# Mutational analysis of a minibinder against a carrier domain-containing protein

The target is a carrier domain-containing protein from Pseudomonadota.

Target sequence: MDIPKELSSLLNEVLSLGGRASGFVAETPLLGSIPELDSMAVVTLITAMEERFGIVVDDDDIDGETFATFGSLAAFVQDKLGA

Starting binder sequence: SPYEREIRRLLRELRAEVREVGREVNREFEREVERELAELERAGPGNAADLREFANRIFRAVIRNIERHPRAYRQAFFLIILIVRVLPRMVRSQ

Structure prediction before any mutation:
């Protein structure tokens, strides 16, 4: 599984970005820079990540730094898969 | 209503966290959130649309500030996400 590729696809779907996430790189800022990523979208995205990647996201593990950049979100997913 | 009790508990925790942020780093943030809380309490926090609007306003306030002081706003971010998770249960349970 190509985590960055799957995550870009998921962001396009959940946030209705029309393909914009396909160009995201590790440094691409997310929270605060993507207006579609509001409070409801964060909750929806967490659920979608659990389903797509087969991981469990603990509420205690999440904060704004998790969603700071595309790279930090991808690293979070990779860490959960390696656990 | 169990949802109303849960919402009121989370709002009390949010108010406490917001006051701590005000003491430590940002009185303007505290004043902004206290004003929004007063408006929500006057309207009654059991309406899903009003709670969603409140959560979005506070979320934007947190996001404007969290990059500069991530530890100071971490708990406020978390509490807003918990509040937003209640909305689907309120709608489903009508």
């Amino acid at each position: 599984m190509d985590i960055p590729k799957e995550l870009s696809s998921l962001l396009n779907e959940v946030l209705s970005l029309g393909g914009r996430a396909s160009g995201f790189v590790a440094e691409t800022p997310l929270l605060g820079s993507i207006p579609e990523l509001d409070s409801m979208a964060v909750v929806t995205l967490i659920t979608a990540m659990e389903e797509r990647f087969g991981i469990v996201v603990d509420d205690d593990d999440i904060d704004g730094e998790t969603f700071a950049t595309f790279g930090s979100l991808a690293a979070f997913v990779q860490d959960k898969l390696g656990a | 209503s169990p949802y109303e009790r849960e919402i009121r508990r989370l709002l009390r925790e949010l108010r406490a966290e917001v006051r701590e942020v005000g003491r430590e780093v940002n009185r303007e943030f505290e004043r902004e959130v206290e004003r929004e809380l007063a408006e929500l309490e006057r309207a009654g926090p059991g309406n899903a649309a009003d709670l969603r609007e409140f959560a979005n306003r506070i979320f934007r306030a947190v996001i404007r500030n969290i990059e500069r002081h991530p530890r100071a706003y971490r708990q406020a971010f978390f509490l807003i996400i918990l509040i937003v998770r209640v909305l689907p249960r309120m709608v489903r349970s009508q």

All structures and changes in binding described here are computed predictions, not measurements.

## 1. Pro70Tyr, Phe78Lys, Val84His

The mutant carrying Pro70Tyr, Phe78Lys and Val84His ranks lower than the starting design, which remains the template. In the template, binder Val84 rests against target Ser39, Met40 and Val43, Phe78 lies on target Asp59, and Pro70 grazes target Glu65. The mutant cannot be placed reliably on the target. A bulkier, more polar histidine may fit poorly at position 84, but no single mutation can be blamed.

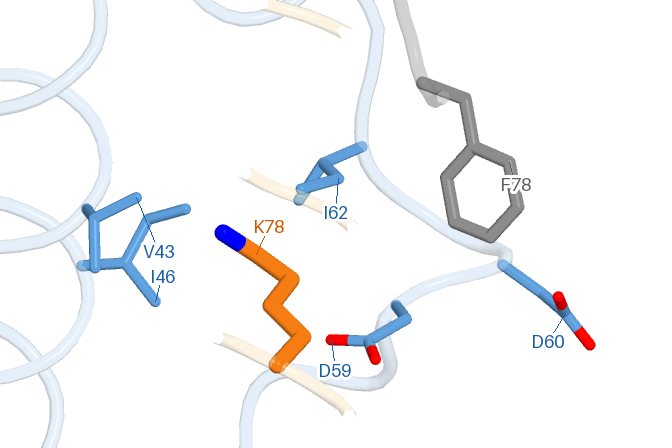
Phe78Lys, overlaid on the template's pose, with the old side chain in gray, the new one in orange and target Val43, Ile46, Asp59, Asp60 and Ile62 in blue. These views use one predicted model apiece and draw its polar contacts as dashes; only those that persist from model to model count as bonds in the text.

## 2. Ile63Leu, Phe78Val, Arg85Ala

With Ile63Leu, Phe78Val and Arg85Ala, the modelled interaction gets weaker. Alanine cannot reproduce the salt bridge from binder Arg85 to target Asp59, and it lacks the long side chain that lies against target Val43. The other mutations reshape residues that meet target Leu31 and Asp59. Losing a positive charge is a plausible cause, although there is no dependable model of this complex.

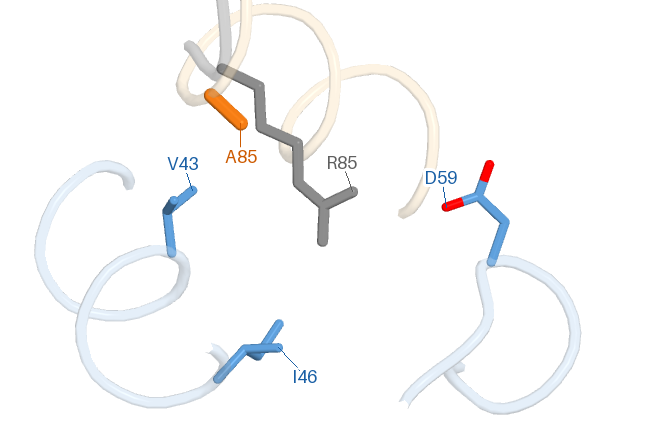
Binder Arg85Ala beside target Val43, Ile46 and Asp59.

## 3. Arg74Val, Val84Ala, Leu87Gln

Combining Arg74Val, Val84Ala and Leu87Gln gives a mutant that ranks worse. The binder loses the arginine that pairs with target Asp63 and has a shorter side chain facing target Ser39, Met40 and Val43. Binder Leu87 has only a marginal contact with target Met40 to lose. The new binding geometry is uncertain, so a role for the missing salt bridge remains an inference.

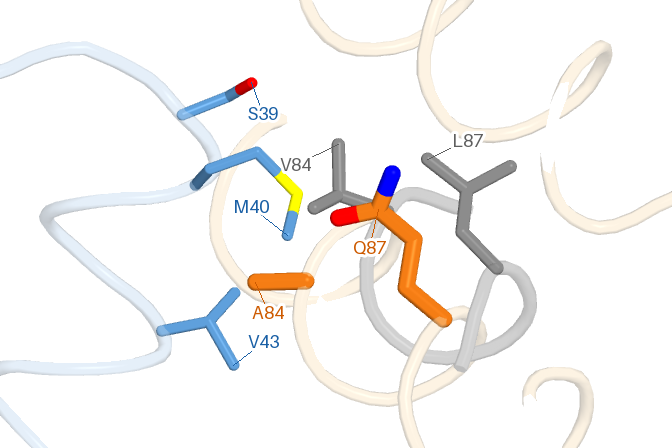
Binder Val84Ala and Leu87Gln with target Ser39, Met40 and Val43.

## 4. Glu20Lys, Arg27Pro, Val84Gly

Glu20Lys, Arg27Pro and Val84Gly make the design less likely to bind, by the model, and no convincing complex emerges. Binder Glu20 and Arg27 have no consistent contact with the target, but a proline in the second helix could disturb the fold. Glycine also removes the valine's packing against target Ser39, Met40 and Val43. This mutant does not separate those effects.

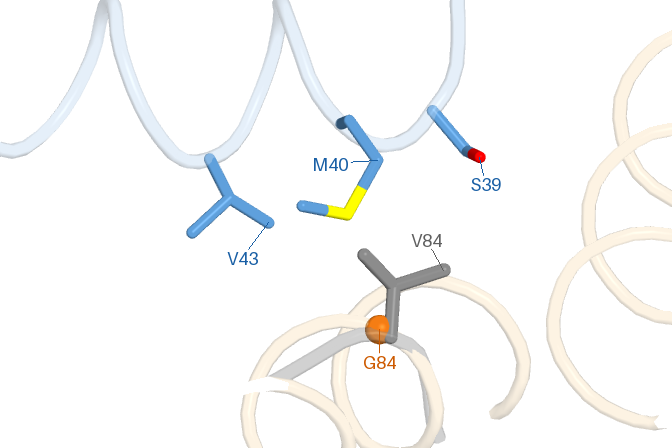
Binder Val84Gly, superposed on the template's pose, near target Ser39, Met40 and Val43.

## 5. Asn56Asp, Leu82Arg

The pair Asn56Asp and Leu82Arg ranks higher, and this mutant becomes the template. Binder Leu82 only brushes target Asp59, whereas Arg82 lies against it and forms a salt bridge. Binder Asp56 keeps the asparagine's hydrogen bond to target Ser39 but brings a negative charge close to target Asp38. The new charge pair is therefore the likelier source of the gain, although the two mutations are tested together.

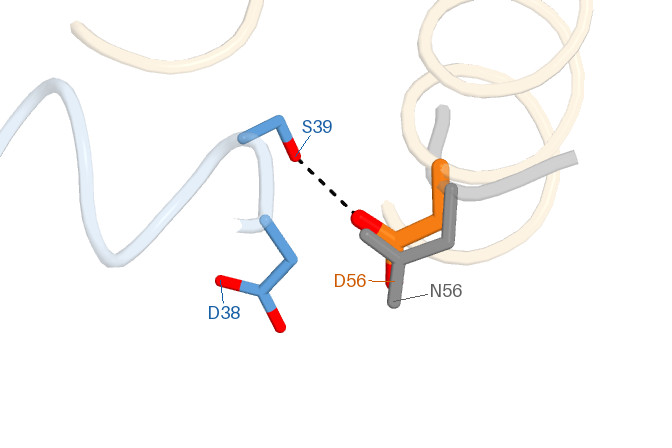
Binder Asn56Asp next to target Asp38 and Ser39.

## 6. Asp56Thr, Phe78Tyr

The mutant with Asp56Thr and Phe78Tyr is expected to be a weaker binder and is not kept. Thr56 removes the like charge near target Asp38 but also gives up the hydrogen bond to target Ser39. The ring at binder position 78, which in this template sits on target Ile62 and Asp63, shifts to Asp59 and Asp60 and hydrogen-bonds to the Asp60 backbone. Binder Phe59 also loses contact with target Val42. These losses appear to outweigh the new bond.

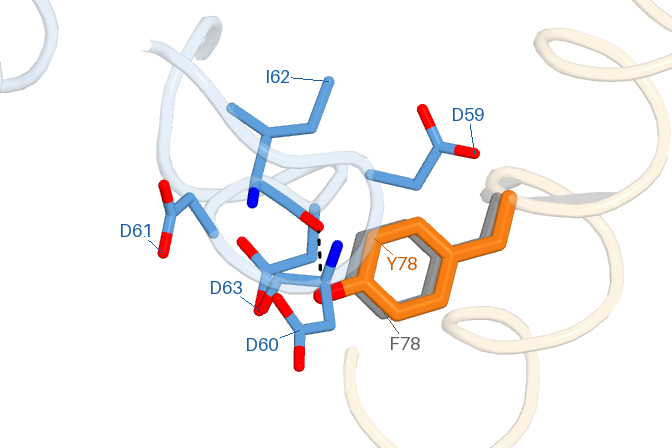
Binder Phe78Tyr along the target segment from Asp59 to Asp63.

## 7. Arg74Leu, Phe78Asp

Arg74Leu with Phe78Asp ranks about the same, so the template stands. Binder Leu74 contacts target Gly64 and Glu65 in place of the arginine's salt bridges to Asp63 and Glu65, and binder Asp78 only skims target Asp59 and Ile62. Meanwhile, binder Arg85 gains a salt bridge to target Glu50 and a hydrogen bond to the backbone of target Val57, which may offset the losses.

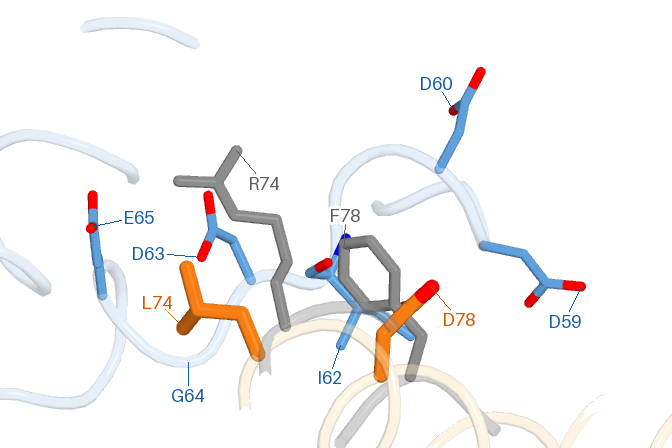
Binder Arg74Leu and Phe78Asp with target Asp59, Asp60 and Ile62 through Glu65.

## 8. Phe77Gln

Phe77Gln alone weakens the modelled interaction. The ring of binder Phe77 lies against target Leu31, Asp63 and Gly64, and without it the model finds no trustworthy arrangement of the two proteins. A flexible, polar glutamine is probably a poor substitute for a broad nonpolar face that covers both a leucine and the exposed backbone around a glycine.

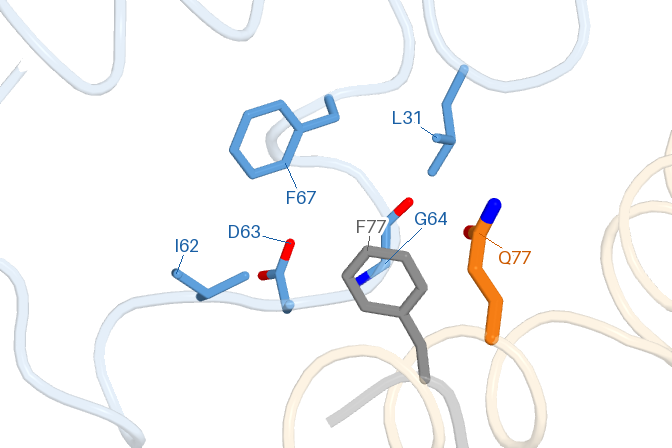
Binder Phe77Gln among target Leu31, Ile62, Asp63, Gly64 and Phe67.

## 9. Phe59Tyr

Phe59Tyr leaves the ranking essentially unchanged and is not carried forward. Binder Tyr59 retains the ring's contacts with target Leu31, Asp38 and Ser39, adds a hydrogen bond to the backbone of target Leu37, and loses contact with target Val42. The exchange seems roughly even, perhaps because a hydroxyl must give up water to form such a bond.

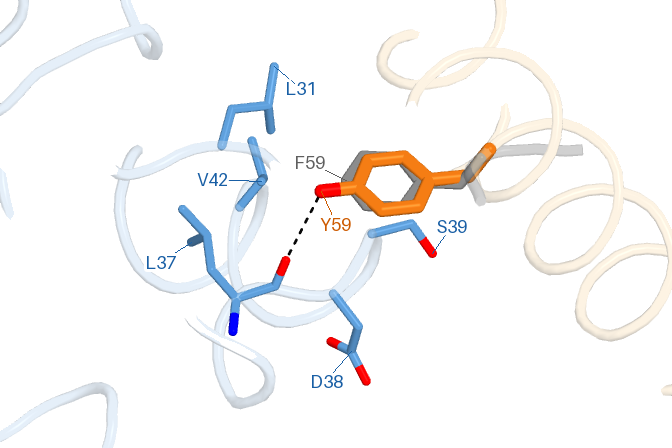
Binder Phe59Tyr with target Leu31, Leu37, Asp38, Ser39 and Val42.

## 10. Phe78Asn

The Phe78Asn mutant ranks far higher and becomes the template. Where the binder's phenylalanine leans on target Ile62 and Asp63, the asparagine hydrogen-bonds to the backbone of target Asp59 and Ile62. Binder Ile81 now reaches target Ser39, and binder Arg85 engages target Glu50 and the Val57 backbone.

A compact amide appears to satisfy exposed backbone while letting its neighbours settle against the target. Arg85 gains the same contacts in mutant 7, which also lacks the ring, but aspartate cannot donate hydrogen bonds as asparagine does.

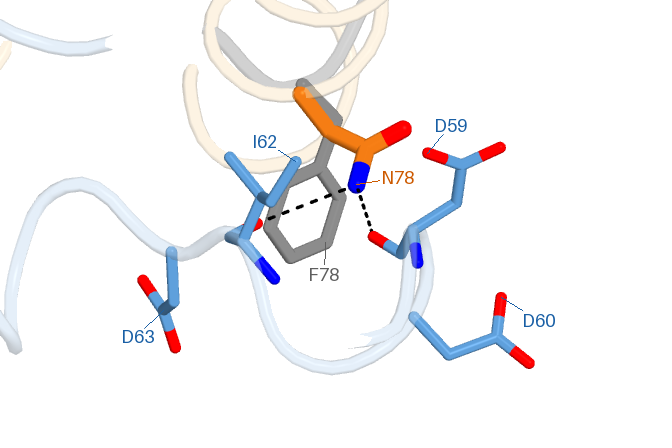
Binder Phe78Asn beside target Asp59, Asp60, Ile62 and Asp63.

## 11. Asp56Asn

With the reversion Asp56Asn, the design is about as likely to bind, by the model, and the template keeps Asp56. Asparagine removes the like charge near target Asp38 and hydrogen-bonds to the side chain and backbone of target Ser39. These seemingly favorable contacts bring no clear benefit, which supports Leu82Arg as the useful mutation in mutant 5.

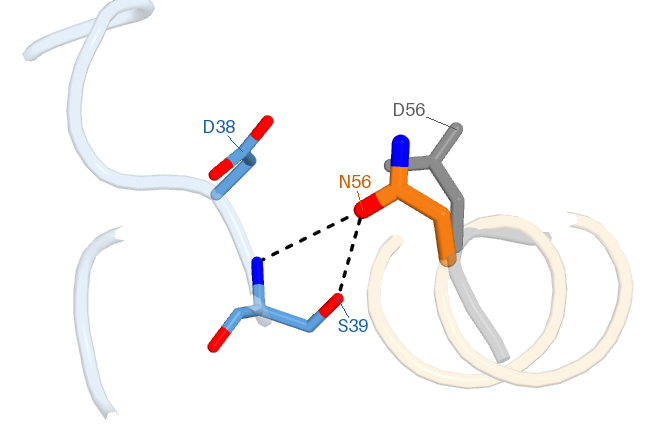
Binder Asp56Asn near target Asp38 and Ser39.

## 12. Ile63Val

Ile63Val ranks about level with the template, which is retained. Both isoleucine and valine at this binder position touch target Leu31. The shorter branched side chain apparently supplies enough nonpolar surface for that contact.

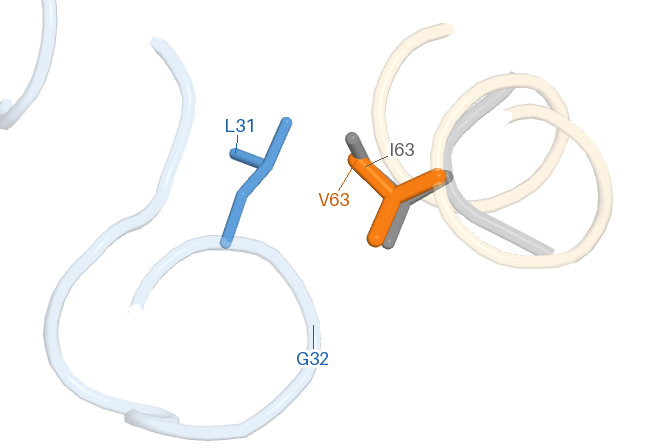
Binder Ile63Val opposite target Leu31 and Gly32.

## 13. Ala55Leu, Phe77Arg, Val84Met

Together, Ala55Leu, Phe77Arg and Val84Met rank far worse, and the complex cannot be modelled with confidence. In the template, binder Phe77 is surrounded by target Leu31, Ile62, Asp63, Gly64 and Phe67. Putting a charge into this largely nonpolar site is the probable fault, in line with Phe77Gln. The larger side chains at binder positions 55 and 84, both near target Ser39, may also contribute.

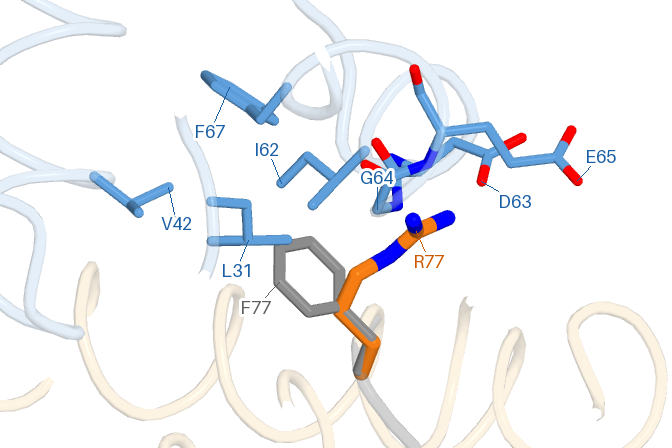
Binder Phe77Arg, overlaid on the template's pose, with target Leu31, Val42, Ile62 through Glu65, and Phe67.

## 14. Arg82Met

The Arg82Met mutant is expected to be a much weaker binder. Methionine still lies against target Asp59 but cannot form the salt bridge, and binder Arg85 loses its hydrogen bond to the backbone of target Val57. Because a long neutral side chain preserves the packing without preserving the rank, the charged group is probably what matters at position 82.

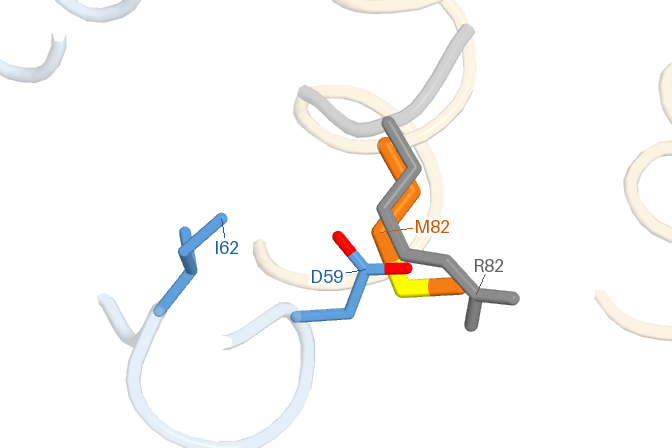
Binder Arg82Met with target Asp59 and Ile62.

## 15. Phe59Leu, Arg82Ala, Arg85Gln

Phe59Leu, Arg82Ala and Arg85Gln leave the design far less likely to bind, by the model, with no reliable placement on the target. Both binder arginines that pair with target Asp59 are gone, as is the charge facing target Glu50. Leucine also replaces the ring that covers target Leu31, Asp38, Ser39 and Val42. Given the result for Arg82Met, lost charge pairing likely accounts for much of the drop.

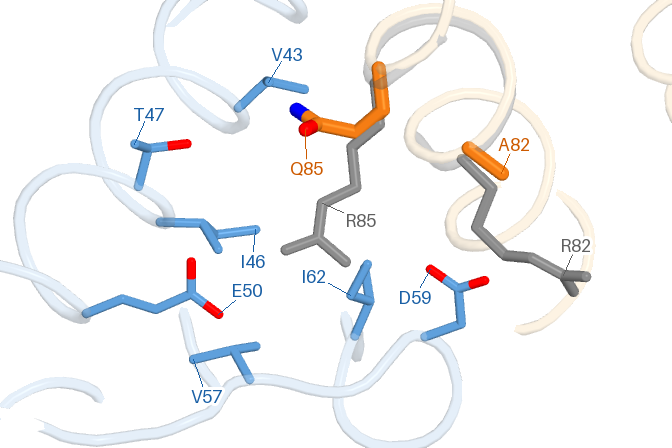
Binder Arg85Gln and Arg82Ala, superposed on the template's pose, with target Val43, Ile46, Thr47, Glu50, Val57, Asp59 and Ile62.

## 16. Ile63Ser, Asn78Ser, Arg85His

The modelled interaction gets much weaker with Ile63Ser, Asn78Ser and Arg85His. Binder Ser63 still meets target Leu31, but Ser78 seems too short to keep the backbone hydrogen bonds to target Asp59 and Ile62. Binder His85 scarcely reaches target Val43 and makes none of the arginine's polar contacts, while binder Arg74 loses its salt bridge to target Glu65. New contacts from binder Phe59 to target Leu37 and from binder Ile66 to target Leu31 do not compensate.

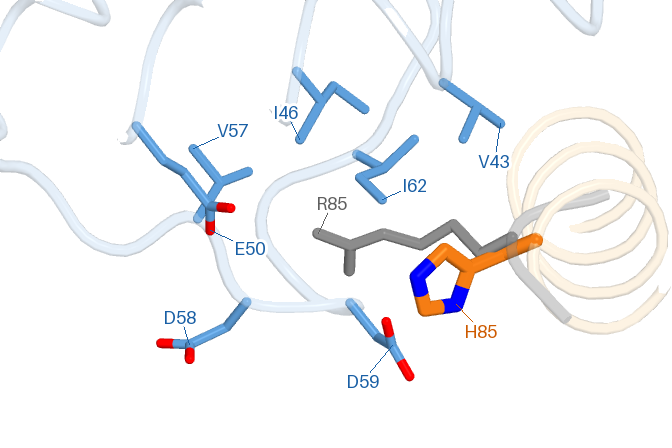
Binder Arg85His facing target Val43, Ile46, Glu50, Val57 through Asp59, and Ile62.

## 17. Ala55Leu, Ile63Val, Val84Gly

The combination of Ala55Leu, Ile63Val and Val84Gly ranks better and becomes the template. Binder Leu55, like the alanine, only grazes target Ser39, and Val63 stays on target Leu31. Binder Gly84 keeps just a trace of the valine's contact with target Met40 and Val43. These contacts do not explain the gain.

Ile63Val alone is neutral, which points to the other mutations or to the combination. Tolerance of glycine here also suggests that mutant 4 may suffer more from its proline.

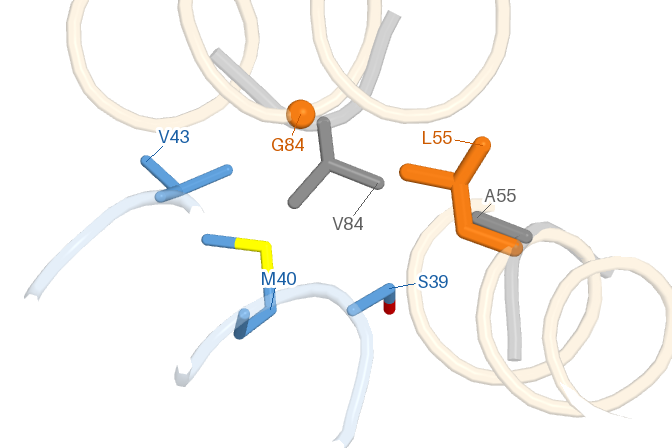
Binder Val84Gly and Ala55Leu around target Ser39, Met40 and Val43.

## 18. Ile81Phe, Arg85Lys

Ile81Phe with Arg85Lys ranks lower. Binder Phe81 keeps contact with target Ile62 but trades target Ser39 and Val42 for Val43, Ile46 and Asp59. Binder Lys85 pairs with target Asp59 but misses Glu50 and the Val57 backbone, and binder Arg82 switches its salt bridge from target Asp59 to Asp60. The ring may crowd this network, and lysine's amine probably cannot span the partners of arginine's broad guanidinium group.

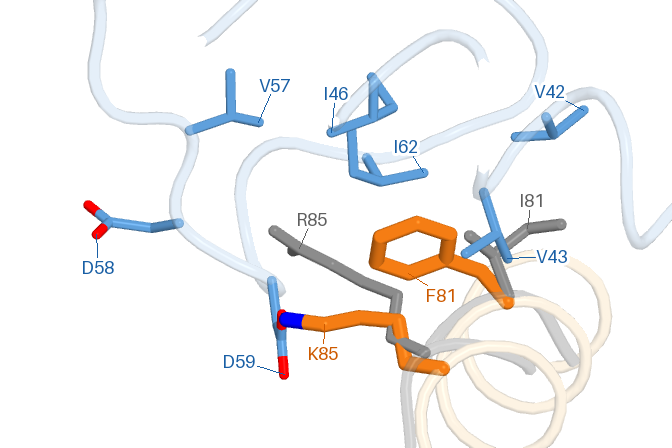
Binder Ile81Phe and Arg85Lys with target Val42, Val43, Ile46, Val57 through Asp59, and Ile62.

## 19. Ile81Ser, Arg85Leu

Ile81Ser and Arg85Leu yield a mutant that ranks far lower. Binder Ser81 makes only glancing contact with target Val42, Val43 and Ile62, a nonpolar patch better matched by isoleucine. Binder Leu85 stays against target Val43 but cannot form the polar bonds to target Glu50, Asp59 and Val57. Binder Pro88 also comes away from target Met40. Lost packing and lost charge pairing probably both contribute.

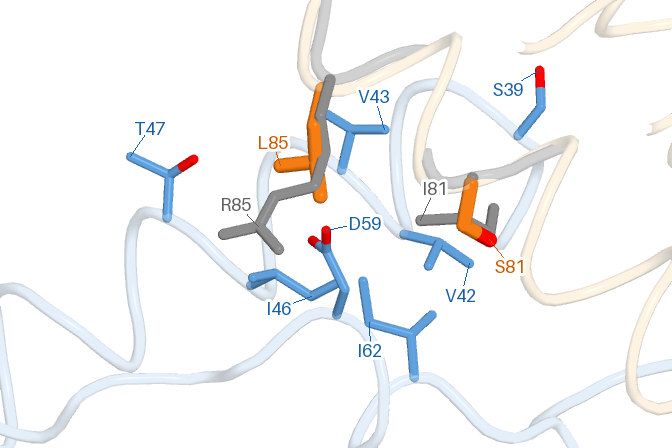
Binder Arg85Leu and Ile81Ser with target Ser39, Val42, Val43, Ile46, Thr47, Asp59 and Ile62.

## Final design and target preferences

Mutant 17 is the best design overall. It ranks far higher than the starting design, has a confidently predicted interface, and carries Ala55Leu, Asn56Asp, Ile63Val, Phe78Asn, Leu82Arg and Val84Gly.

Final binder sequence: SPYEREIRRLLRELRAEVREVGREVNREFEREVERELAELERAGPGNAADLREFLDRIFRAVVRNIERHPRAYRQAFNLIIRIGRVLPRMVRSQ

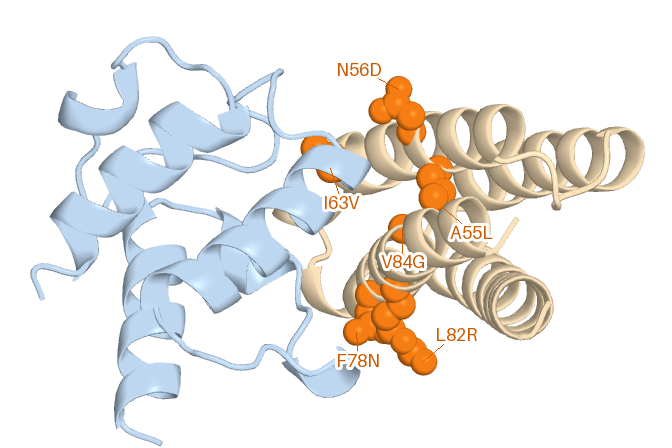
The whole final complex, with the target in pale blue, the binder in pale orange and the side chains that differ from the start as orange spheres.

The predictions favor a binder whose fourth helix meets the target's acidic residues and exposed backbone with well-placed charges and hydrogen-bond donors. Single mutations support Asn78, against the backbone of target Asp59 and Ile62, and Arg82, paired with target Asp59. Binder Arg85 links target Glu50, Asp59 and Val57, and every mutant that replaces it ranks lower, although each carries other mutations too. The salt bridges from binder Arg74 to target Asp63 and Glu65 appear more replaceable.

Beside this polar network, the predictions favor nonpolar cover for target Leu31, Val42, Ile62 and Phe67. The binder supplies it with Phe77, Ile81, phenylalanine or tyrosine at position 59, and isoleucine or valine at position 63. Binder position 56 accepts aspartate or asparagine, and position 84 needs no side chain, at least alongside Leu55 and Val63.

In the binder, the predictions argue against a polar or charged residue at position 77, an aromatic ring at 78 and a neutral residue at 82. Less directly, they also disfavor an aromatic or small polar residue at 81, replacement of the arginine at 85 even by lysine, and a proline within the second helix.